A tyrosine, with its broad aromatic ring and hydrogen-bonding tip, sits in a loop of the target, a ROK family transcriptional regulator from Bacteroidaceae. The site around it mixes hydrophobic strands, helices and charged loops.

Target sequence: MRQQLLKEIELGSKSALVKKRIITHYIYNGSSTITDLSKELDLSIPTVTKFISEMCEDGYINDYGKLETSGGRHPSLYGLNPESGYFIGVDIKKFAVNIGLINFKGDMMELKMNIPYKFENTPEAMEELCRLISSFIKKTKVNTEKILNININISGRVNPESGYSFSQFNFSERPLAEVLTDNIGCQVCIDIYTRAITYGEYFQCCVKGEKKII

Starting binder, a 70-residue minibinder: HEEEEEEEEEERERRREVRELRRLILYGPMMFMMSLFGDDEEDGEYIIAMYERMMERLEEEEEEEEEEEQ

The predicted pose of the binder on its target:
């Protein structure tokens, strides 16, 4: 199942839009007070307090407590819970697979390089891949409900001789991502490699290379 | 000398592969946010901010690892 926030967004809630802005604020700025967040989002303090309370209860946000350095009244700091969600990346090579896990802040929590794996466009190779990913997940000991996405990153064709394509692992009439999700028990995105590359290049053009060289 | 050069080359290759995997994994948060946002220009700003911050953390981790190796 997708995270609670994803479900709210699919329903088109205005509440979900505000929660997205709050997450983005904390990713960019780090922990802050409700007053700072209220100013940034141009929302009333009661409104922001309501959202922060909900997001703390849902586990997305931590109350990090008062500033420890002084006496007097101190507003609490709130920020992302880095353990509220995890992401897995799977890089499939011809004779190996690399798997890594990051937390919600992007910290590398677990890394396994050069896991032996022979890629072939066969049901057996797909099942072995699922087994390797599941074994990796078990070693991490994270709550699998908190694994928000497994991105299996493959550039189009791996090899002309193999004819391999993730979006076309066509052993059933079901989308491959659904088959892999059912086998692993966590949301898997195959088609995302192509979209990730596209958005990553757009991202680099907009953020780092504001001028492309022709 | 040749053994040292081979060990240095193997270590550089390992570090390069780890950096490539970290960059690949960091598209996970970006893809998560894209599933939330869609194609709107305002959504693009949120995705860019998220990716930029996570790339900064990757660079900080690489700097810390290099300092520890020295």
């Amino acid at each position: 199942m997708r995270q609670q926030l994803l479900k709210e967004i699919e329903l088109g809630s205005k509440s979900a839009l505000v929660k997205k802005r709050i997450i983005t604020h904390y990713i960019y700025n780090g922990s802050s007070t409700i007053t700072d967040l209220s100013k940034e989002l141009d929302l009333s303090i009661p409104t922001v307090t309501k959202f922060i309370s909900e997001m703390c209860e849902d586990g997305y946000i931590n109350d990090y407590g008062k500033l420890e350095t002084s006496g007097g009244r101190h507003p609490s700091l709130y920020g992302l819970n880095p353990e509220s969600g995890y992401f897995i990346g799977v890089d499939i090579k011809k004779f190996a697979v690399n798997i890594g896990l990051i937390n919600f802040k992007g910290d590398m929590m677990e890394l396994k390089m050069n896991i032996p794996y022979k890629f072939e466009n066969t049901p057996e190779a797909m099942e072995e891949l699922c087994r390797l990913i599941s074994s990796f997940i078990k070693k991490t000991k994270v709550n699998t409900e908190k694994i928000l996405n497994i991105n299996i990153n493959i550039s189009g064709r791996v090899n002309p001789e193999s004819g391999y394509s993730f979006s076309q692992f066509n052993f059933s009439e079901r989308p491959l991502a659904e088959v892999l999700t059912d086998n692993i028990g966590c949301q898997v995105c195959i088609d995302i490699y192509t979209r990730a590359i596209t958005y990553g290049e757009y991202f680099q053009c907009c953020v780092k290379g504001e001028k492309k060289i022709i | 000398h040749e053994e040292e050069e081979e060990e240095e080359e193997e270590e550089r290759e390992r570090r390069r592969e780890v950096r490539e995997l970290r960059r690949l994994i960091l598209y996970g948060p970006m893809m998560f946010m894209m599933s939330l946002f869609g194609d709107d220009e305002e959504d693009g700003e949120y995705i860019i901010a998220m990716y930029e911050r996570m790339m900064e953390r990757l660079e900080e981790e690489e700097e810390e690892e290099e300092e520890e190796e020295q």

That tyrosine is the target's Y193. Every structure and every change in binding described here is computed, and none is measured. Each candidate makes one or more swaps in the binder and is compared with the parent sequence, the best design up to that point. The first parent is the starting binder, which has no reliable placement on the target.

Would I25Q tighten or loosen the grip on the target?

Prediction: Neither, likely. In the binder's first helix, Q25 rests against target G100, I102 and M108. This patch offers a polar amide little side-chain hydrogen bonding, which may be why the contact brings no gain. The parent stays.

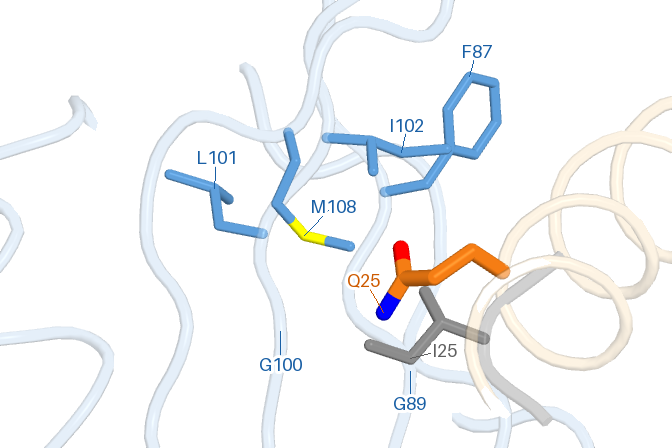
I25Q near target G100, I102 and M108, with the old side chain gray, the new one orange and target residues blue. Each close-up shows one of several predicted models, with close polar atoms joined by dashes; the description keeps to bonds found in a majority of the models.

If the S35P + M54G + R57F variant were made, would it lose grip on the target?

Prediction: Yes, its grip would loosen. Neither parent nor candidate docks convincingly, so contacts cannot explain the loss. Proline in the first helix and glycine in the second could both destabilize the binder. The swaps are dropped.

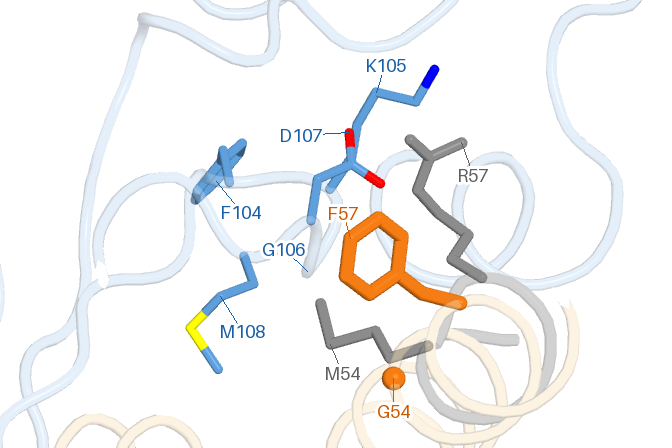
M54G and R57F beside the target stretch from F104 to M108.

True or false: the L24K variant is expected to bind less tightly than the parent sequence.

Prediction: False; binding is roughly equal. Replacing this first-helix leucine with a positive charge leaves the binding position just as uncertain. L24 stays.

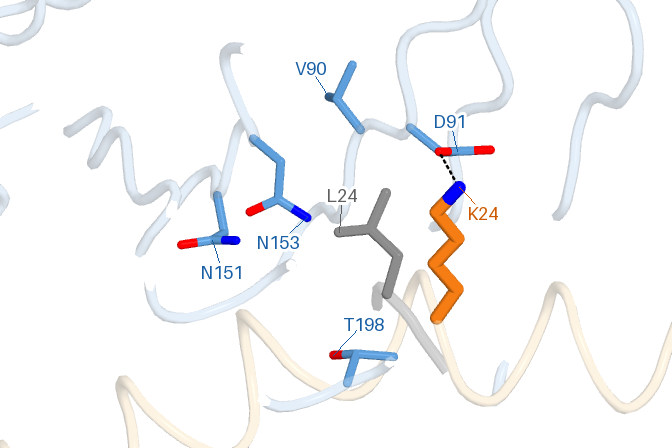
L24K with target V90, D91, N151 and N153.

How would you describe the impact of G28H + F37W + Y46H on binding?

Prediction: Negative, most likely. Two swaps add bulk to the first helix, and the third puts a smaller, more polar ring in the second. With no dependable pose before or after, the cause is unclear. None is kept.

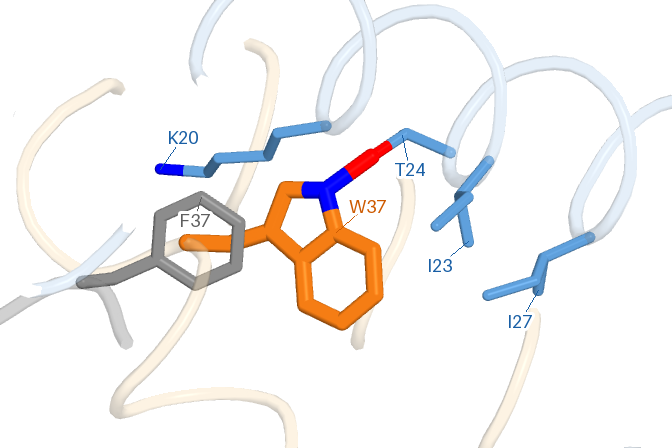
F37W with target K20, I23, T24 and I27.

Would I25A tighten or loosen the grip on the target?

Prediction: Tighten it. The binder now has a defined position, with A25 against target I102. Alanine favors a helix and takes little room, so it may let the first helix settle closer to the target's strands than isoleucine or glutamine does. This candidate becomes the parent.

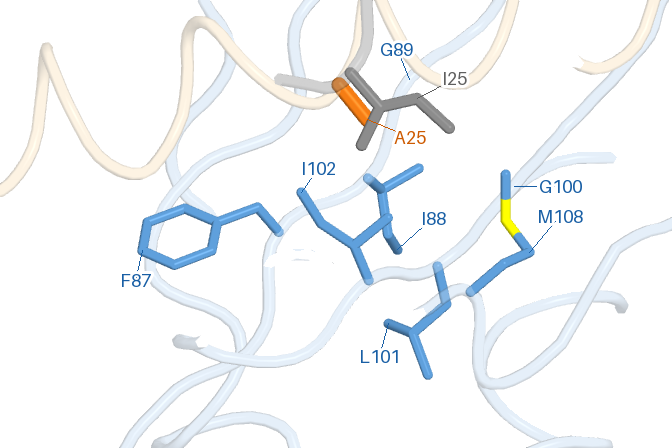
I25A with target F87, G89, G100 and I102.

If the M34E + L36Y + R53K variant were made, would it lose grip on the target?

Prediction: No, its grip stays about the same. The binder shifts. Its position 34 goes from grazing target Y199 to grazing F203. Position 36 leaves target L6 and I9 for K20 and R21, hydrogen bonding to the latter, and K53 lies more fully against target Y28 than the arginine does. Among other changes, binder F32 loses target F87 and L148. Gains and losses appear to cancel, and the parent stays.

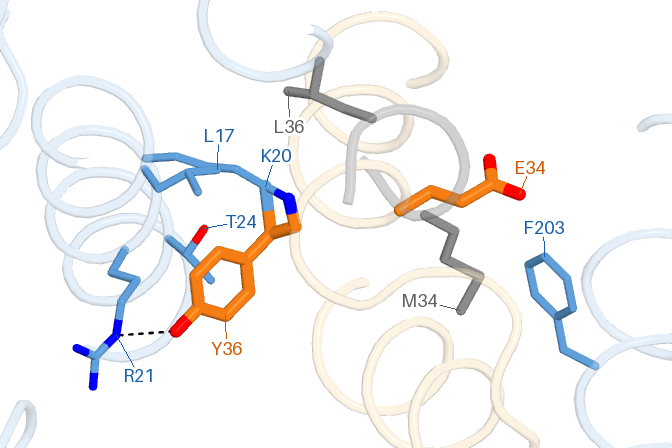
L36Y and M34E with target K20, R21 and F203, the old binder laid onto the new pose.

True or false: the L21N variant is expected to bind less tightly than the parent sequence.

Prediction: True, and by a large margin. Binder L21 lies across target strand residues G89, N98, I99 and G100; with asparagine there, the binder has no reliable placement. Glycines leave a sheet's surface open for a hydrophobic side chain to cover, a job the shorter, polar asparagine probably cannot do. L21 stays.

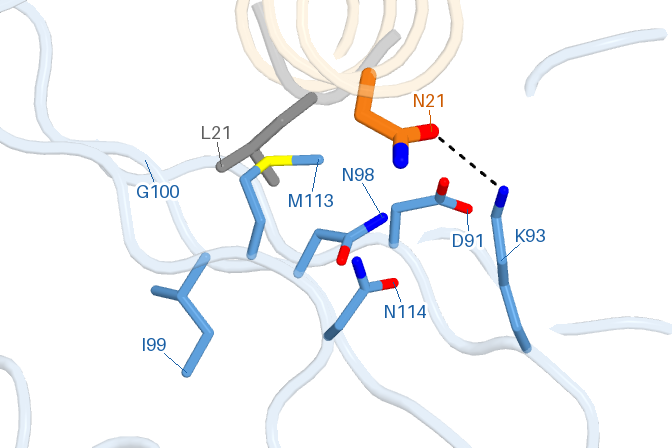
L21N with target N98, I99 and G100.

How would you describe the impact of E17M + F37Y + Y51K on binding?

Prediction: Negative, most likely. In the parent, binder E17 brushes target K93, N98, M113 and N114, F37 leans on target K20, and Y51 has no consistent partner. The candidate's pose becomes uncertain. Removing a negative charge near target K93 could contribute, but the swaps cannot be separated, and all are dropped.

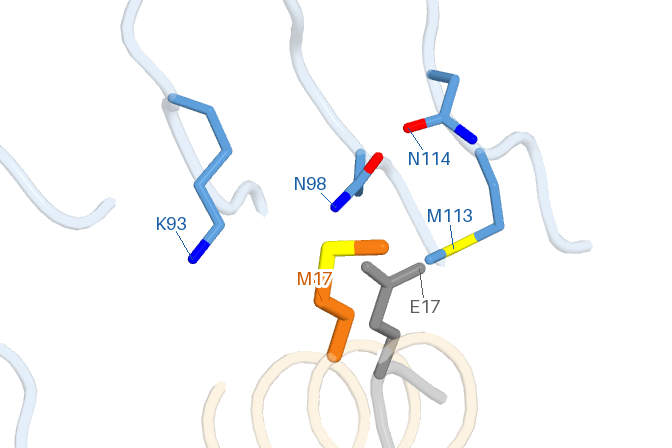
E17M with target K93, N98, M113 and N114.

Would E17R + L26W + Y27H tighten or loosen the grip on the target?

Prediction: Loosen it. The parent sets L26 against target I102 and Y27 against target Y193, whereas the candidate finds no convincing position. Arginine may repel target K93, tryptophan may crowd the interface, or histidine may cover too little surface. The parent stays.

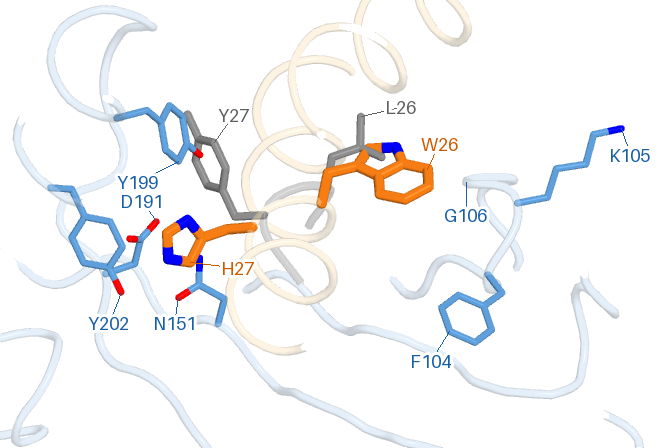
L26W and Y27H with target F104, G106, D191 and Y202.

If the P29M variant were made, would it lose grip on the target?

Prediction: No, its grip would tighten greatly. Binder P29 touches target F87 and I102; M29 keeps F87 and reaches F104 instead. Binder F32 gives up target F104, while E17 gains a salt bridge to target K93 and R23 meets target Y193. Methionine plausibly helps twice, restoring a backbone hydrogen-bond donor within the first helix and fitting a flexible, nonpolar chain against two aromatic rings. This is the new parent.

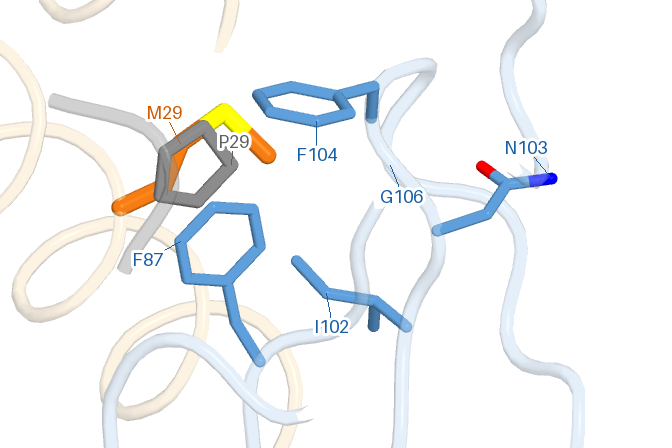
P29M with target F87, I102 and F104.

True or false: the M31K + F32A + S35E variant is expected to bind less tightly than the parent sequence.

Prediction: False; it binds more tightly. Binder M31 and S35 have no regular partners, but K31 forms a salt bridge with target D191 and E35 hydrogen bonds to target Q187. Shrinking F32 trades target L6, F87 and L148 for N149. Binder Y27 also gains packing with target Y193 and C206 and a hydrogen bond to K211. Polar pairing seems to suit this region, though no single swap can take the credit. All three enter the parent.

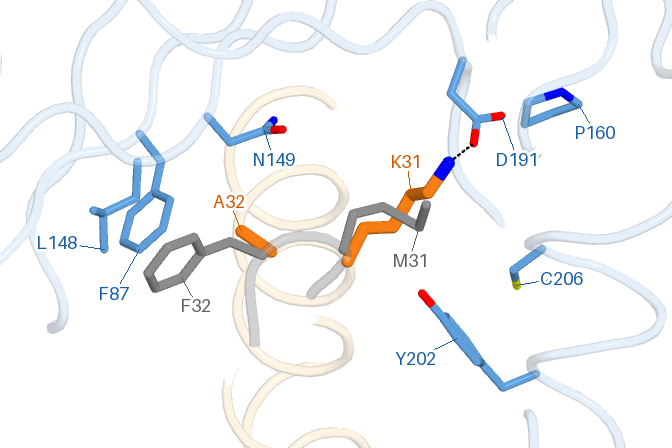
M31K and F32A with target F87, L148, N149 and D191.

How would you describe the impact of R14H + M34F + E42G on binding?

Prediction: Negative, most likely. H14 sits more firmly on target M113 than the arginine does, and G42 removes a negative charge near target E40. But F34 holds only target Y202, where methionine also spans Y199. Binder L24 gains strand contacts, while E20 loses its hydrogen bond to target Y193 and Y27 leaves target I192 and Y193. Those losses may outweigh the gains. The swaps are dropped.

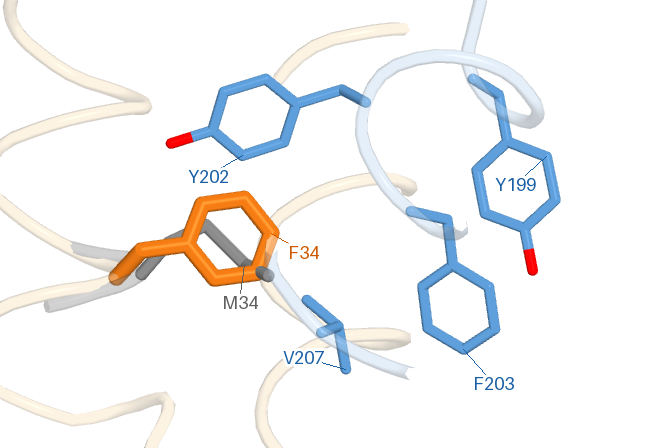
M34F with target Y199, Y202 and F203.

Would Y46M tighten or loosen the grip on the target?

Prediction: Neither, likely. In the second helix, methionine keeps tyrosine's contact with target Y28 but not with T24. Hydrogen bonds from binder G38, D43 and R53 also disappear, suggesting this region tolerates some rearrangement. Y46 stays.

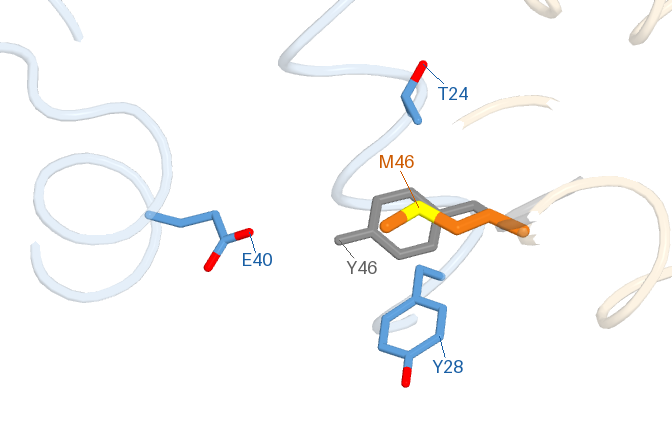
Y46M with target T24, Y28 and E40.

If the M54I variant were made, would it lose grip on the target?

Prediction: Yes, its grip would loosen. Both side chains touch target K105, but the binder moves. Its L24 gains target G89, V90 and N151, while its R23 loses target Y193 and its Y27 loses target I192 and C206. The stiffer, branched isoleucine may alter how the second helix sits, at a cost to the first. M54 stays.

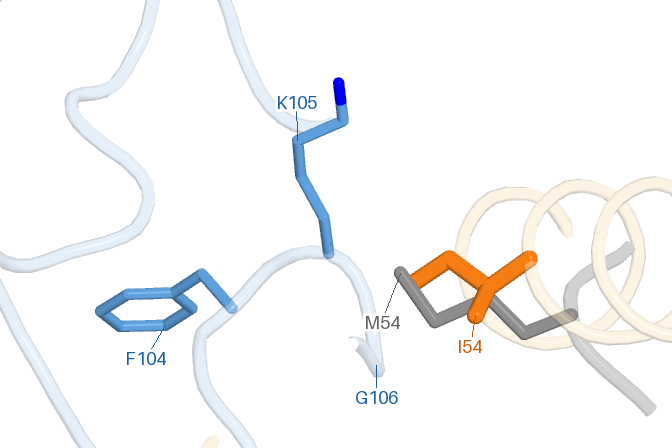
M54I with target F104, K105 and G106.

True or false: the R14Y + L24I + Y27R variant is expected to bind less tightly than the parent sequence.

Prediction: False; binding is roughly equal. Y14 settles on target M113, and I24 turns from target I192 and Y193 toward G89 and V90, keeping the backbone hydrogen bond to target N151. R27 has fewer partners than tyrosine but forms a salt bridge with target D191, as binder K31 loses its own. Binder E20 and R23 lose target Y193. The new contacts apparently compensate, and the parent stays.

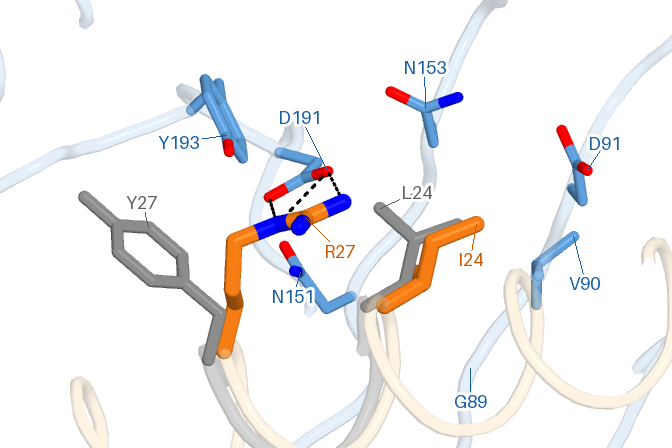
L24I and Y27R with target G89, V90, D191 and Y193.

How would you describe the impact of E42F on binding?

Prediction: Negative, most likely. Removing the like charge near target E40 looks helpful, but phenylalanine only skims that residue. Binder K31 gains a hydrogen bond to target N151 and Y46 meets target H25, yet Y27 loses target I192, Y193 and C206. That distant loss may be the cost, though the local contacts do not explain it. E42 stays.

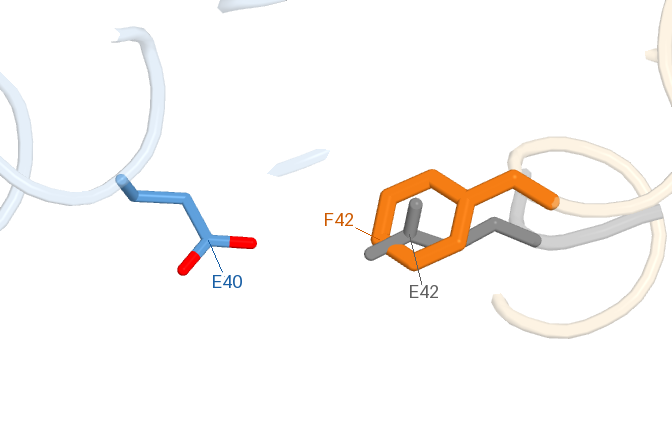
E42F beside target E40.

Would E45Q tighten or loosen the grip on the target?

Prediction: Neither, likely. Glutamine lies against target Y199, which glutamate only grazes. The two are similar in size, and the charge seems to matter little at this second-helix position. The parent stays.

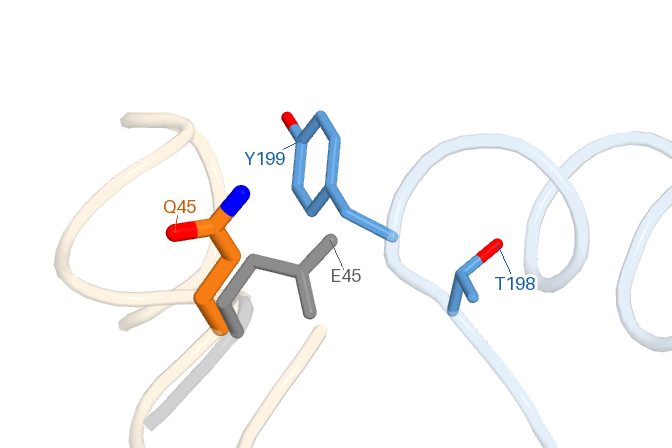
E45Q with target T198 and Y199.

If the L26F variant were made, would it lose grip on the target?

Prediction: No, its grip stays about the same. Phenylalanine keeps leucine's contact with target I102 and adds G106, while binder D43 gains a salt bridge to target R21. Either hydrophobic side chain seems adequate here, and L26 stays.

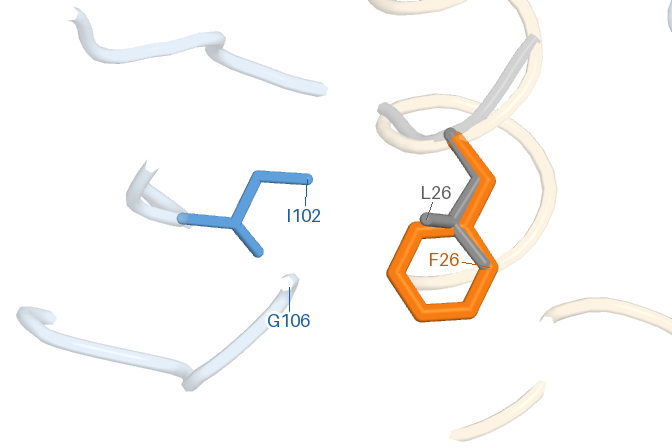
L26F with target I102 and G106.

The best design overall carries I25A + P29M + M31K + F32A + S35E. It is predicted to bind far better than the starting binder, with a confidently modelled interface.

Final sequence: HEEEEEEEEEERERRREVRELRRLALYGMMKAMMELFGDDEEDGEYIIAMYERMMERLEEEEEEEEEEEQ

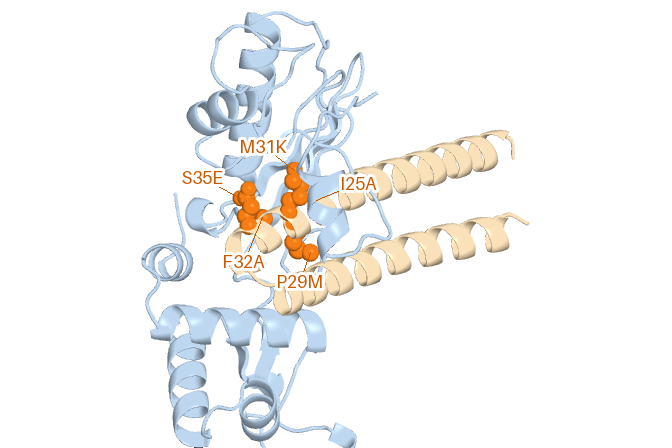
The final complex, with the target pale blue, the binder pale orange and side chains that differ from the start as orange spheres.

For this target, the predictions favor a first helix laid closely against the strands. They favor hydrophobic leucine at binder position 21 over target G89 and G100, small alanine at 25 beside target I102, and flexible methionine at 29 against target F87 and F104. Position 26 takes leucine or phenylalanine. Binder K31 and E35, paired with target D191 and Q187, are favored as a set with A32.

Target Y193 and its loop gather binder E20, R23, L24 and Y27. Binder Y27 loses part of this hold in every weaker-ranked candidate that still has a clear pose, although arginine there is tolerated alongside other swaps. The second helix adds M54 against target K105, and E52 and E59 paired with target R195, though those two glutamates are untested.

The predictions argue against asparagine at binder position 21, isoleucine at 25 or 54, proline at 29 and phenylalanine at 42. They also caution against judging a swap by its own contacts, since a local improvement can come with a loss across the interface.